# Designing a minibinder for the J domain of DNAJC12

The target is the J domain of bovine DnaJ homolog subfamily C member 12: DYYTLLGCDELSSVEQILAEFKVRALECHPDKHPENSKAVETFQKLQKAKDILTNEASRARYDHWR

The starting design is a 91-residue minibinder: NNPNGPPTPEEEAYLEEAEKILPILIEMFMKGEAEKLTPEVAKELAALGRKLAPSAGADEVLKNAGSELALFLIIVIFQSIISRMRERRAQ

Folding the sequences together gives this model.
């Protein structure tokens, strides 16, 4: 669930969602093996959630089908 | 014995640069200004990173300059480098 991933909910504004994305993204740290980019995978998941939930049309579709 | 002794004076100078730059990069990220990480700036930052960690892989940063991902990656690289250098200094 995109809301849970970002620590937001259906009442969160776009501004709140953007703020949570940025905080959670910077909390990502590489593991002991930087080339094995768990941090990249986590970042891309957070970014997808943010992109969906900060666009009016895609957010409405997500809310409808979730 | 310690194969990674304290940072050399040259490494300390580059570390000081990296420590000044990191908060600027974080602020760019927090402001959504990833486009300011132009290919030219990315090259300069990758070169600085290589001074402190010659094996650091910055290829993905250079490929994706201007993107949110590239800015995130260079922040992570600099955080890691700074953390390691501070650990070496403390030993």

The site spans two target helices and the loop between them. The helices offer a largely nonpolar surface around Phe21, Ala25, Leu26 and Phe43, bordered by Gln47 and Lys50, while the loop includes Cys28, Pro30, Asp31, Lys32 and Pro34. The binder meets this site mainly with its first and fourth helices.

Every structure and binding outcome here is a prediction, with no experimental measurement behind it. Each step edits the parent, meaning the best design so far.

## The nonpolar face

Binder Phe29 rests against target Phe21, Lys22, Ala25, Leu26 and Phe43, and binder Ile75 against Leu26. Do F29A and I75V together improve affinity?

No, predicted affinity drops sharply, and the starting design remains the parent. The model finds no reliable way to dock the variant. Both edits shrink nonpolar side chains, and losing the ring probably leaves the larger gap, though this step cannot separate them.

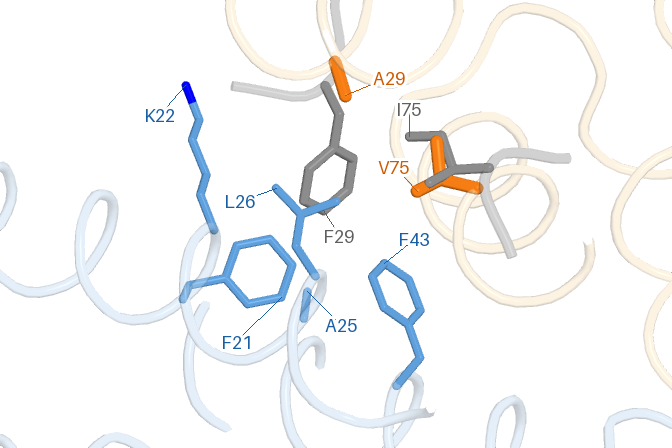
F29A and I75V near target Phe21, Leu26 and Phe43, with old side chains in gray, new ones in orange and target residues in blue. Each close-up shows one of several predicted models, with close polar atoms joined by dashes; the text counts only contacts that most of the models share.

Binder Gly32 grazes target Lys22, Leu69 lies on Phe43, Phe72 contacts Cys28, Ala39 and Phe43, and Ile75 meets Leu26. Are G32K, L69I, F72H and I75G likely to strengthen binding?

No, they are predicted to weaken it greatly and are discarded. No convincing complex emerges. A more polar ring at 72 and a helix-destabilizing glycine at 75 are both plausible causes.

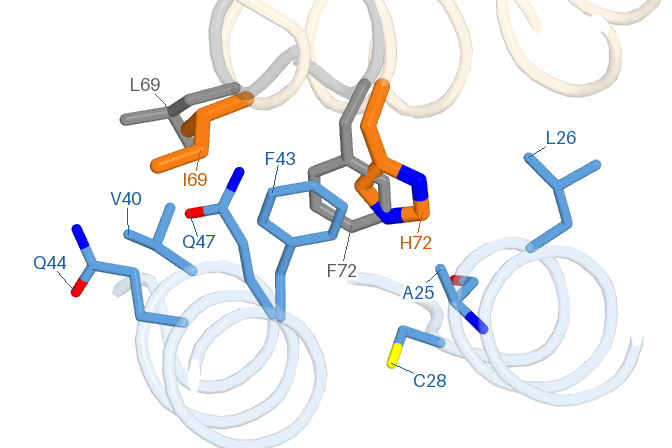
F72H and L69I, with the variant laid onto the parent's pose, near target Cys28, Val40 and Phe43.

## Along the fourth helix and its neighbors

Binder Gln79 only brushes target His29. Will Q79R let the binder engage the target more strongly?

Yes, the prediction is for stronger engagement, and this variant becomes the parent. Arg79 packs against His29 and hydrogen-bonds to the backbone of target Leu26. Its length and hydrogen-bond donors probably let it reach a carbonyl near the end of the target helix that glutamine leaves unused.

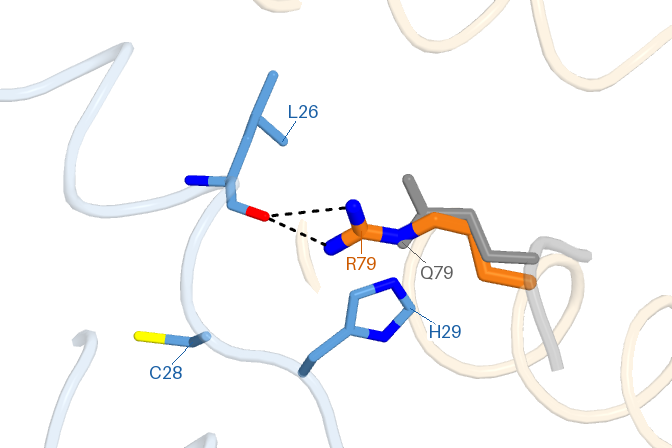
Q79R beside target Leu26, Cys28 and His29.

Binder Ile77 has no lasting contact with the target. How does the I77G variant compare with the parent in affinity?

It matches the parent closely in the prediction and is not kept. Gly77 makes no lasting contact either, so there seems to be little at stake here in this parent.

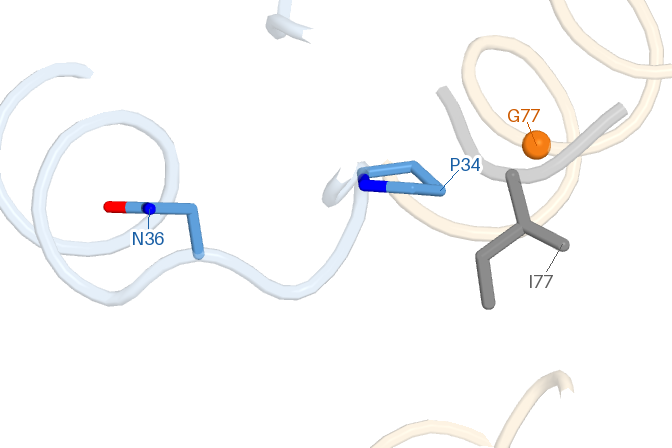
I77G near target Pro34 and Asn36.

Binder Met30 lies against target Lys22 and Leu26 and forms a backbone hydrogen bond with Lys22, while binder Arg84 skims target Lys32. After M30E and R84H, how well does the design bind?

Less well, by the prediction, so the parent stands. Glu30 keeps the hydrogen bond but loses the packing, and His84 has no steady partner. Methionine's flexible nonpolar chain probably suits this spot better than a carboxylate, even beside a lysine, although R84H may contribute.

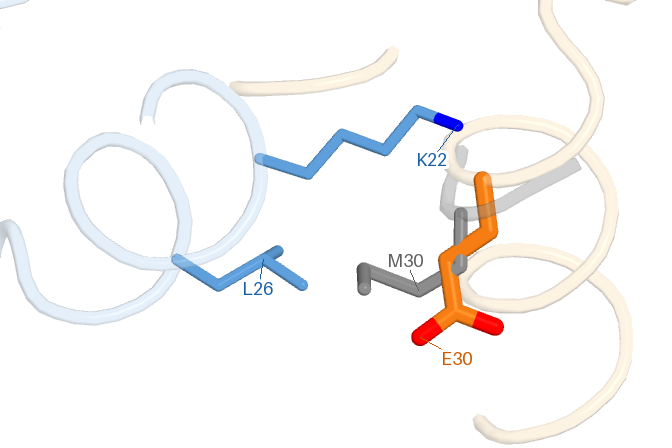
M30E beside target Lys22 and Leu26.

What consequence does R84E alone have, reversing the charge of the binder residue that skims target Lys32?

Predicted binding is essentially unchanged, and the parent keeps Arg84. Glu84 also just grazes the lysine. Opposite charges attract, but these are probably too loosely associated to matter.

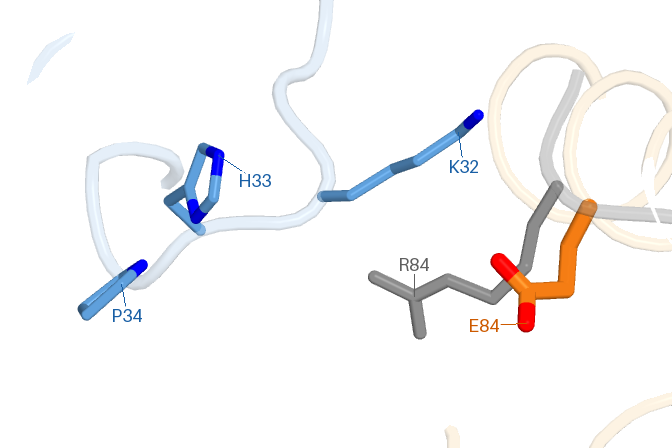
R84E near target Lys32, His33 and Pro34.

Binder Phe29 covers the patch around target Phe21, Gly32 grazes Lys22, and Leu73 touches Val40. Binder Glu68 lies against Phe21 and Phe43, hydrogen-bonds to Gln47 and forms a salt bridge with Lys50. Do F29E, G32R, E68Q and L73D improve affinity?

No, computed affinity falls steeply, and the set is dropped. The variant has no dependable docked position. It puts acids in place of nonpolar contacts and removes the charge that pairs with Lys50, so several explanations are possible.

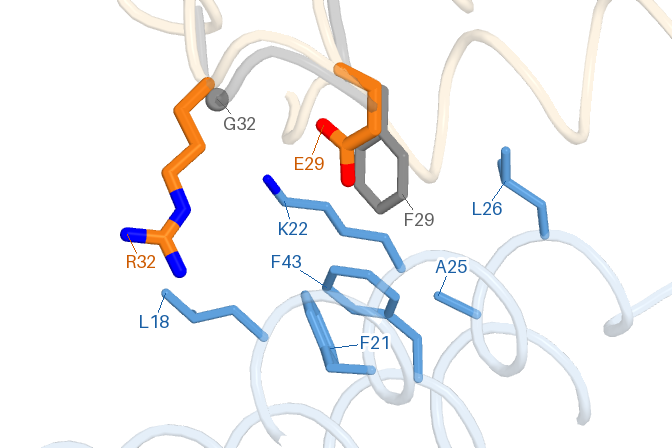
F29E and G32R, with the variant laid onto the parent's pose, near target Phe21, Lys22 and Leu26.

Binder Val76 sits on target Pro30, and Arg84 still skims Lys32. Is V76I combined with R84E likely to strengthen binding?

Yes, the model favors the pair, and both edits enter the parent. Ile76 keeps Pro30 and also reaches Cys28 and Asn36, while binder Leu69 gains contact with Val40. Glu84 has no steady contact and was neutral alone, so the gain probably comes from isoleucine's extra carbon filling space against the loop.

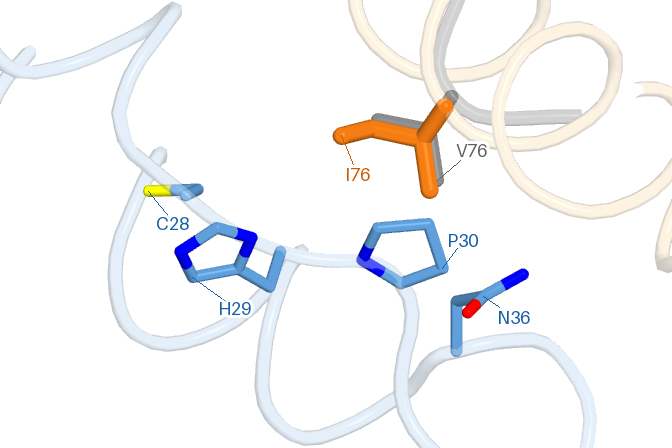
V76I among target Cys28, Pro30 and Asn36.

## Around target Phe43 and Leu26

Binder Phe72 nestles against target Cys28, Ala39 and Phe43. Will F72I let the binder engage more strongly?

No, modelled engagement is far weaker, and Phe72 stays. Ile72 still touches Phe43 but meets Ala25 and Leu26 in place of Cys28 and Ala39. Binder Glu68 also loses its packing and its hydrogen bond to Gln47. Being nonpolar is apparently not enough: the broad ring may seat this whole stretch of helix.

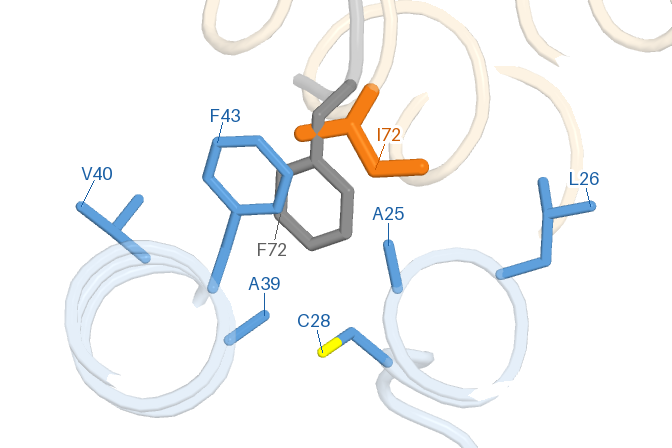
F72I among target Ala25, Leu26, Cys28, Ala39 and Phe43.

With binder Phe72 in that same pocket and Arg79 bonded to the backbone of target Leu26, how does a variant carrying F72H and R79A compare with the parent?

It falls far short in predicted affinity and is set aside. The model cannot place it with confidence. Histidine is smaller and more polar than phenylalanine, and alanine has no side-chain hydrogen-bond donor, so either edit could be responsible.

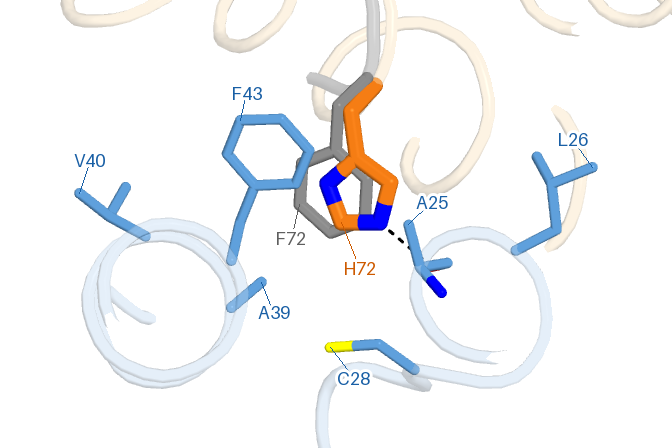
F72H near target Cys28, Ala39 and Phe43.

Binder Glu68 lies across target Phe21 and Phe43 and bonds to Gln47 and Lys50, but it also sits near the like-charged Asp51. After E68T, how well does the design bind?

Probably much less well, so Glu68 is retained. Thr68 touches only Phe43, and binder Phe29, Leu69 and Ser80 lose contact with Phe21, Val40 and Pro30, respectively. Threonine seems too short to reach the polar partners, and any relief from Asp51 does not appear to compensate.

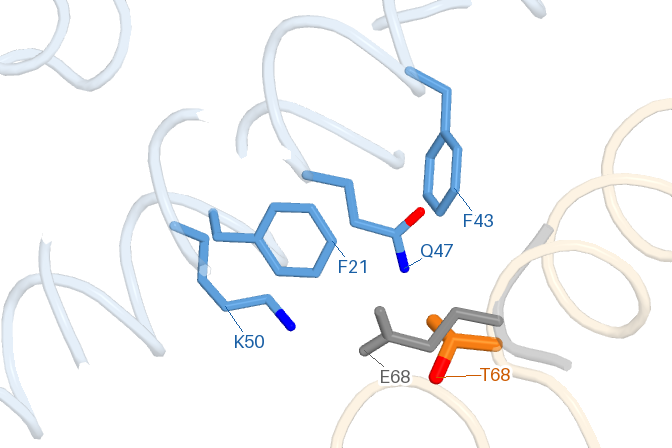
E68T near target Phe21, Phe43, Gln47 and Lys50.

Binder Glu60 sits near another acid, target Glu35, while Glu68 holds Gln47 and Lys50. What consequence do E60D and E68Q have?

Binding is predicted to become much weaker, and neither is adopted. Asp60 has no steady contact, and Gln68 keeps only Phe43. Binder Phe29 and Ser80 again slip from Phe21 and Pro30. Glutamine has glutamate's length without its charge, which suggests that the charge matters, though E60D is not tested alone.

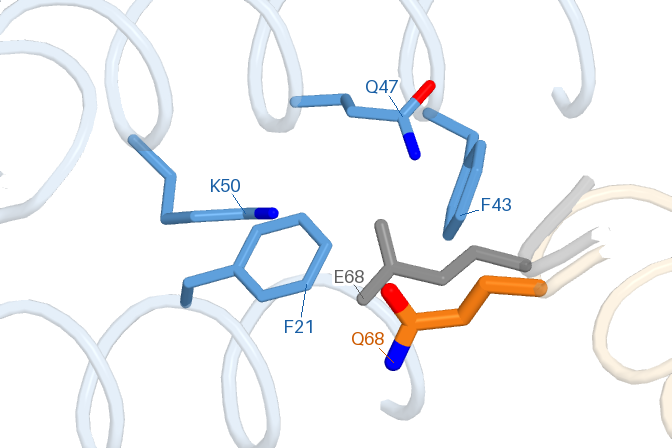
E68Q near target Phe21, Phe43, Gln47 and Lys50.

Binder Leu69 touches target Val40 and Phe43. Does L69I improve affinity?

No, predicted affinity holds about steady, and the parent keeps leucine. Ile69 stays on Phe43 and trades Val40 for Gln44. This position appears to accept either branching pattern in a nonpolar side chain of this size.

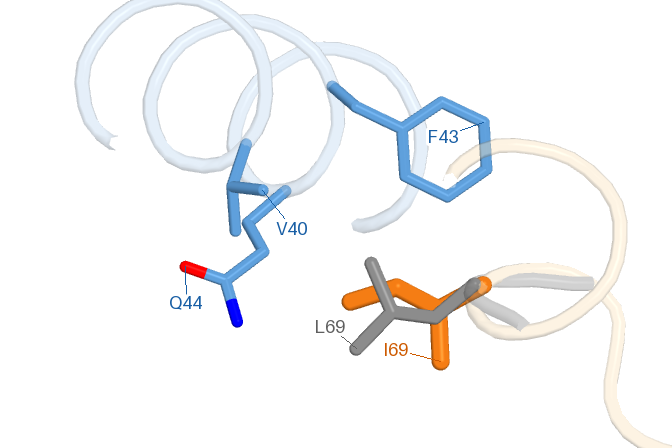
L69I beside target Val40, Phe43 and Gln44.

Binder Arg79 hydrogen-bonds to the backbone of target Leu26. Is R79M likely to strengthen binding?

No, it is expected to weaken binding substantially, so arginine stays. Met79 finds no lasting partner. Binder Ile76 picks up His29, but Met30 and Ile75 come away from Leu26, and Phe29 from Phe21. Methionine is long but lacks the guanidinium group, whose hydrogen bond probably steadies the surrounding packing.

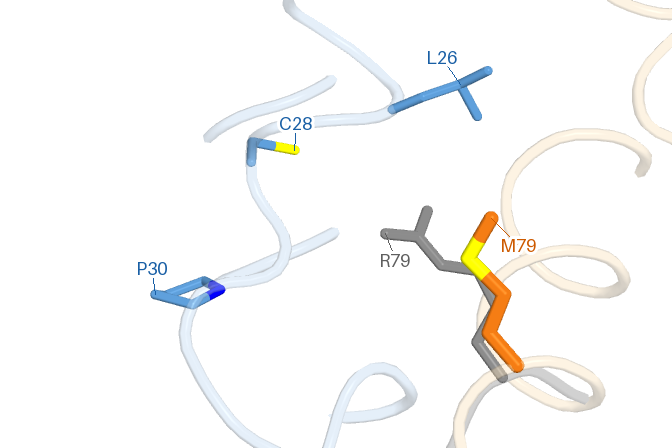
R79M near target Leu26, Cys28 and Pro30.

Binder Glu68 pairs with target Lys50 and Gln47, close to the acidic Asp51. Will E68R let the binder engage more strongly?

No, the prediction is far weaker, and the edit is rejected. No trustworthy bound arrangement appears. Arginine might in principle pair with Asp51, but here it presumably brings bulk and positive charge up against Lys50.

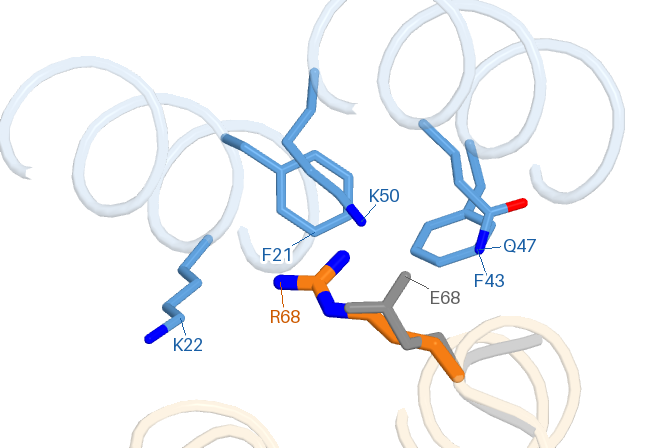
E68R, with the variant laid onto the parent's pose, near target Phe43, Gln47 and Lys50.

## The target loop and the adjoining helix

Binder Lys20 and Ser67 have no steady target contact, Gly57 brushes target Glu35, and Leu73 lightly touches Glu35, Asn36 and Val40. How does a variant with K20R, G57N, S67P and L73I compare with the parent?

It outperforms the parent in predicted affinity, and all four edits are carried forward. Ile73 packs against Pro34 and Asn57 grazes Lys32, Pro34 and Glu35, while Arg20 and Pro67 stay clear of the target. Binder Val61 now meets Glu35, Ile77 meets Lys32, and Ile76 forms a backbone-to-backbone hydrogen bond with Asp31. Binder Leu69 and Ile75 give up Val40 and Leu26. A closer fit to the loop probably explains the gain, but no single edit can be credited.

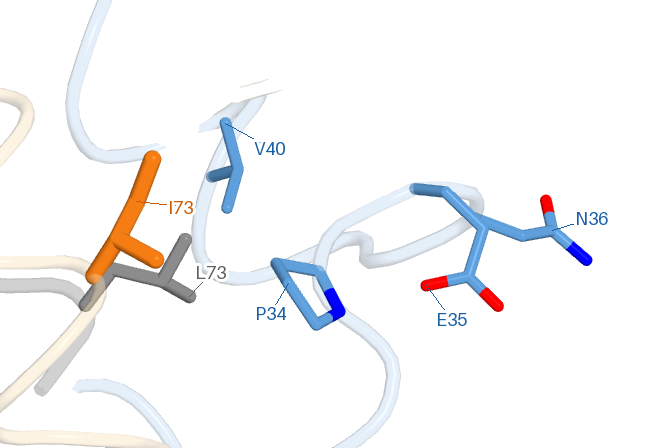
L73I near target Pro34, Glu35, Asn36 and Val40.

Binder Phe29 still spans target Phe21, Lys22, Ala25, Leu26 and Phe43, and Ile73 rests on Pro34. After F29L and I73V, how well does the design bind?

Far less well, according to the model, so the parent is unchanged. Val73 keeps Pro34, but Leu29 reaches only Leu26. Binder Ile26 gains contact with that leucine too, while the Ile76 bond to Asp31 and the Ile81 contact with Lys32 disappear. The missing ring is the likelier cause, though it is not isolated.

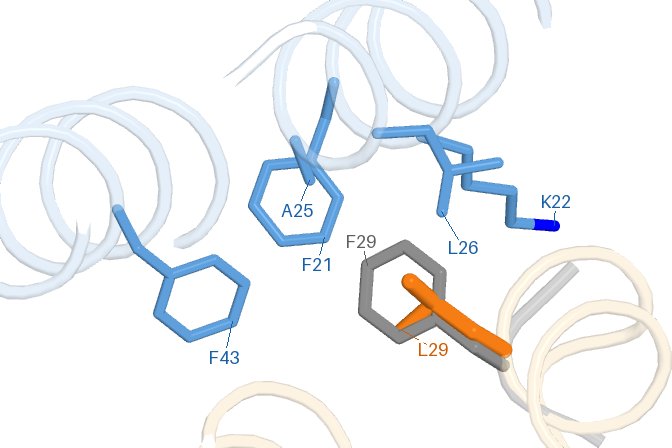
F29L near target Phe21, Lys22, Ala25, Leu26 and Phe43.

In this parent, binder Arg79 bonds to the backbone of target Leu26 and lies on Pro30, and Glu84 now forms a salt bridge with Lys32. What consequence do R79L and E84S have?

Computed binding becomes much weaker, and both are discarded. Leu79 touches only His29, and Ser84 has no steady contact. Binder Val61, Ile73 and Ile76 also lose their links to Glu35, Pro34 and Asp31. Removing both polar attachments probably loosens the hold on the loop.

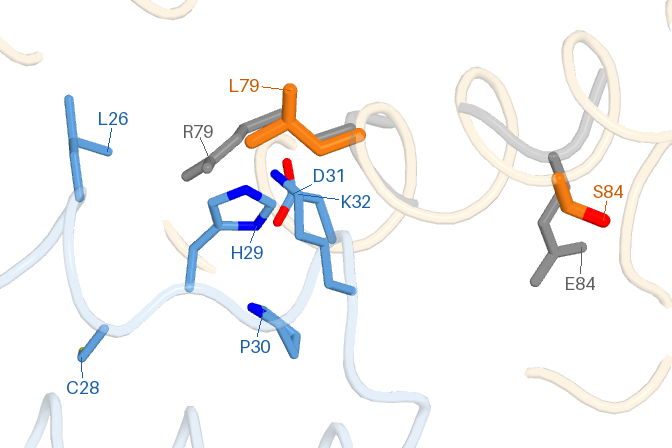
R79L and E84S along target Leu26, His29, Pro30 and Lys32.

Binder Met30 lies on target Lys22 and Leu26, while Ala56, Ile81 and Glu84 surround target Lys32. Do M30I, A56D, I81E and E84S improve affinity?

No, predicted affinity drops heavily, and the parent stands. Ile30 keeps Leu26 and the backbone hydrogen bond but no longer packs against Lys22. Asp56, Glu81 and Ser84 all lose Lys32, as does Ile77, and the links to Pro34 and Asp31 vanish. Nearby acids apparently cannot replace a fitted salt bridge and packing along the lysine's carbon chain, although M30I may share the blame.

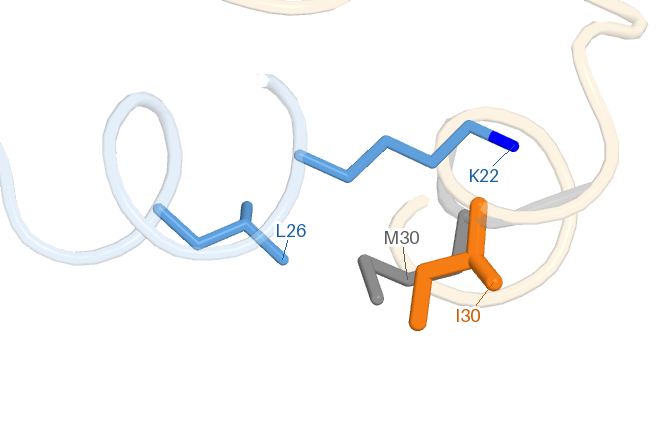
M30I beside target Lys22 and Leu26.

## The resulting complex

The best design overall carries K20R, G57N, S67P, L73I, V76I, Q79R and R84E. It is predicted to bind far better than the start, with a confidently modelled interface.

Its sequence is: NNPNGPPTPEEEAYLEEAERILPILIEMFMKGEAEKLTPEVAKELAALGRKLAPSANADEVLKNAGPELALFIIIIIFRSIISEMRERRAQ

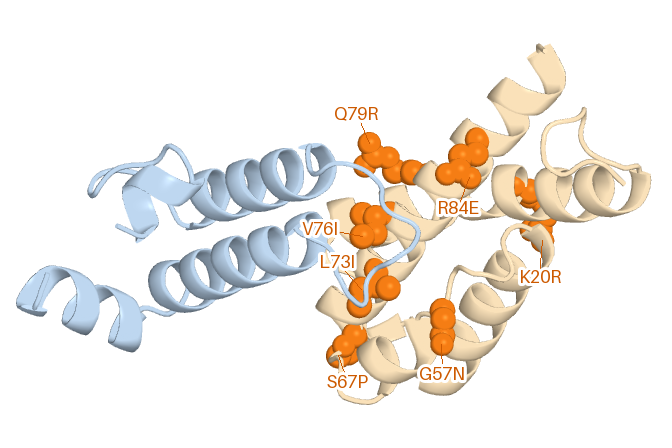
The final complex, with the target in pale blue, the binder in pale orange and side chains that differ from the start as orange spheres.

## What this target wants from a binder

On the helical face, the predictions favor phenylalanine at binder positions 29 and 72, covering the surface around target Phe21, Leu26, Cys28 and Phe43. The evidence is more direct at 72, since position 29 changes only alongside other edits. Methionine appears to suit position 30, and either leucine or isoleucine serves at 69.

Around that core, the predictions favor glutamate at binder position 68 to reach target Gln47 and Lys50, and arginine at 79 to bond to the Leu26 backbone. Against the loop they favor isoleucine at 76, with support from binder Ile73, Ile77, Ser80 and Ile81. Binder Glu84 pairs with target Lys32 in the final design, though it brings no predicted benefit when introduced alone.

The changes to avoid, on these predictions, are shrinking the aromatic residues or making them polar, removing or reversing the charge at 68, putting a nonpolar residue at 79, and trading packing for an acid merely because a target lysine is nearby.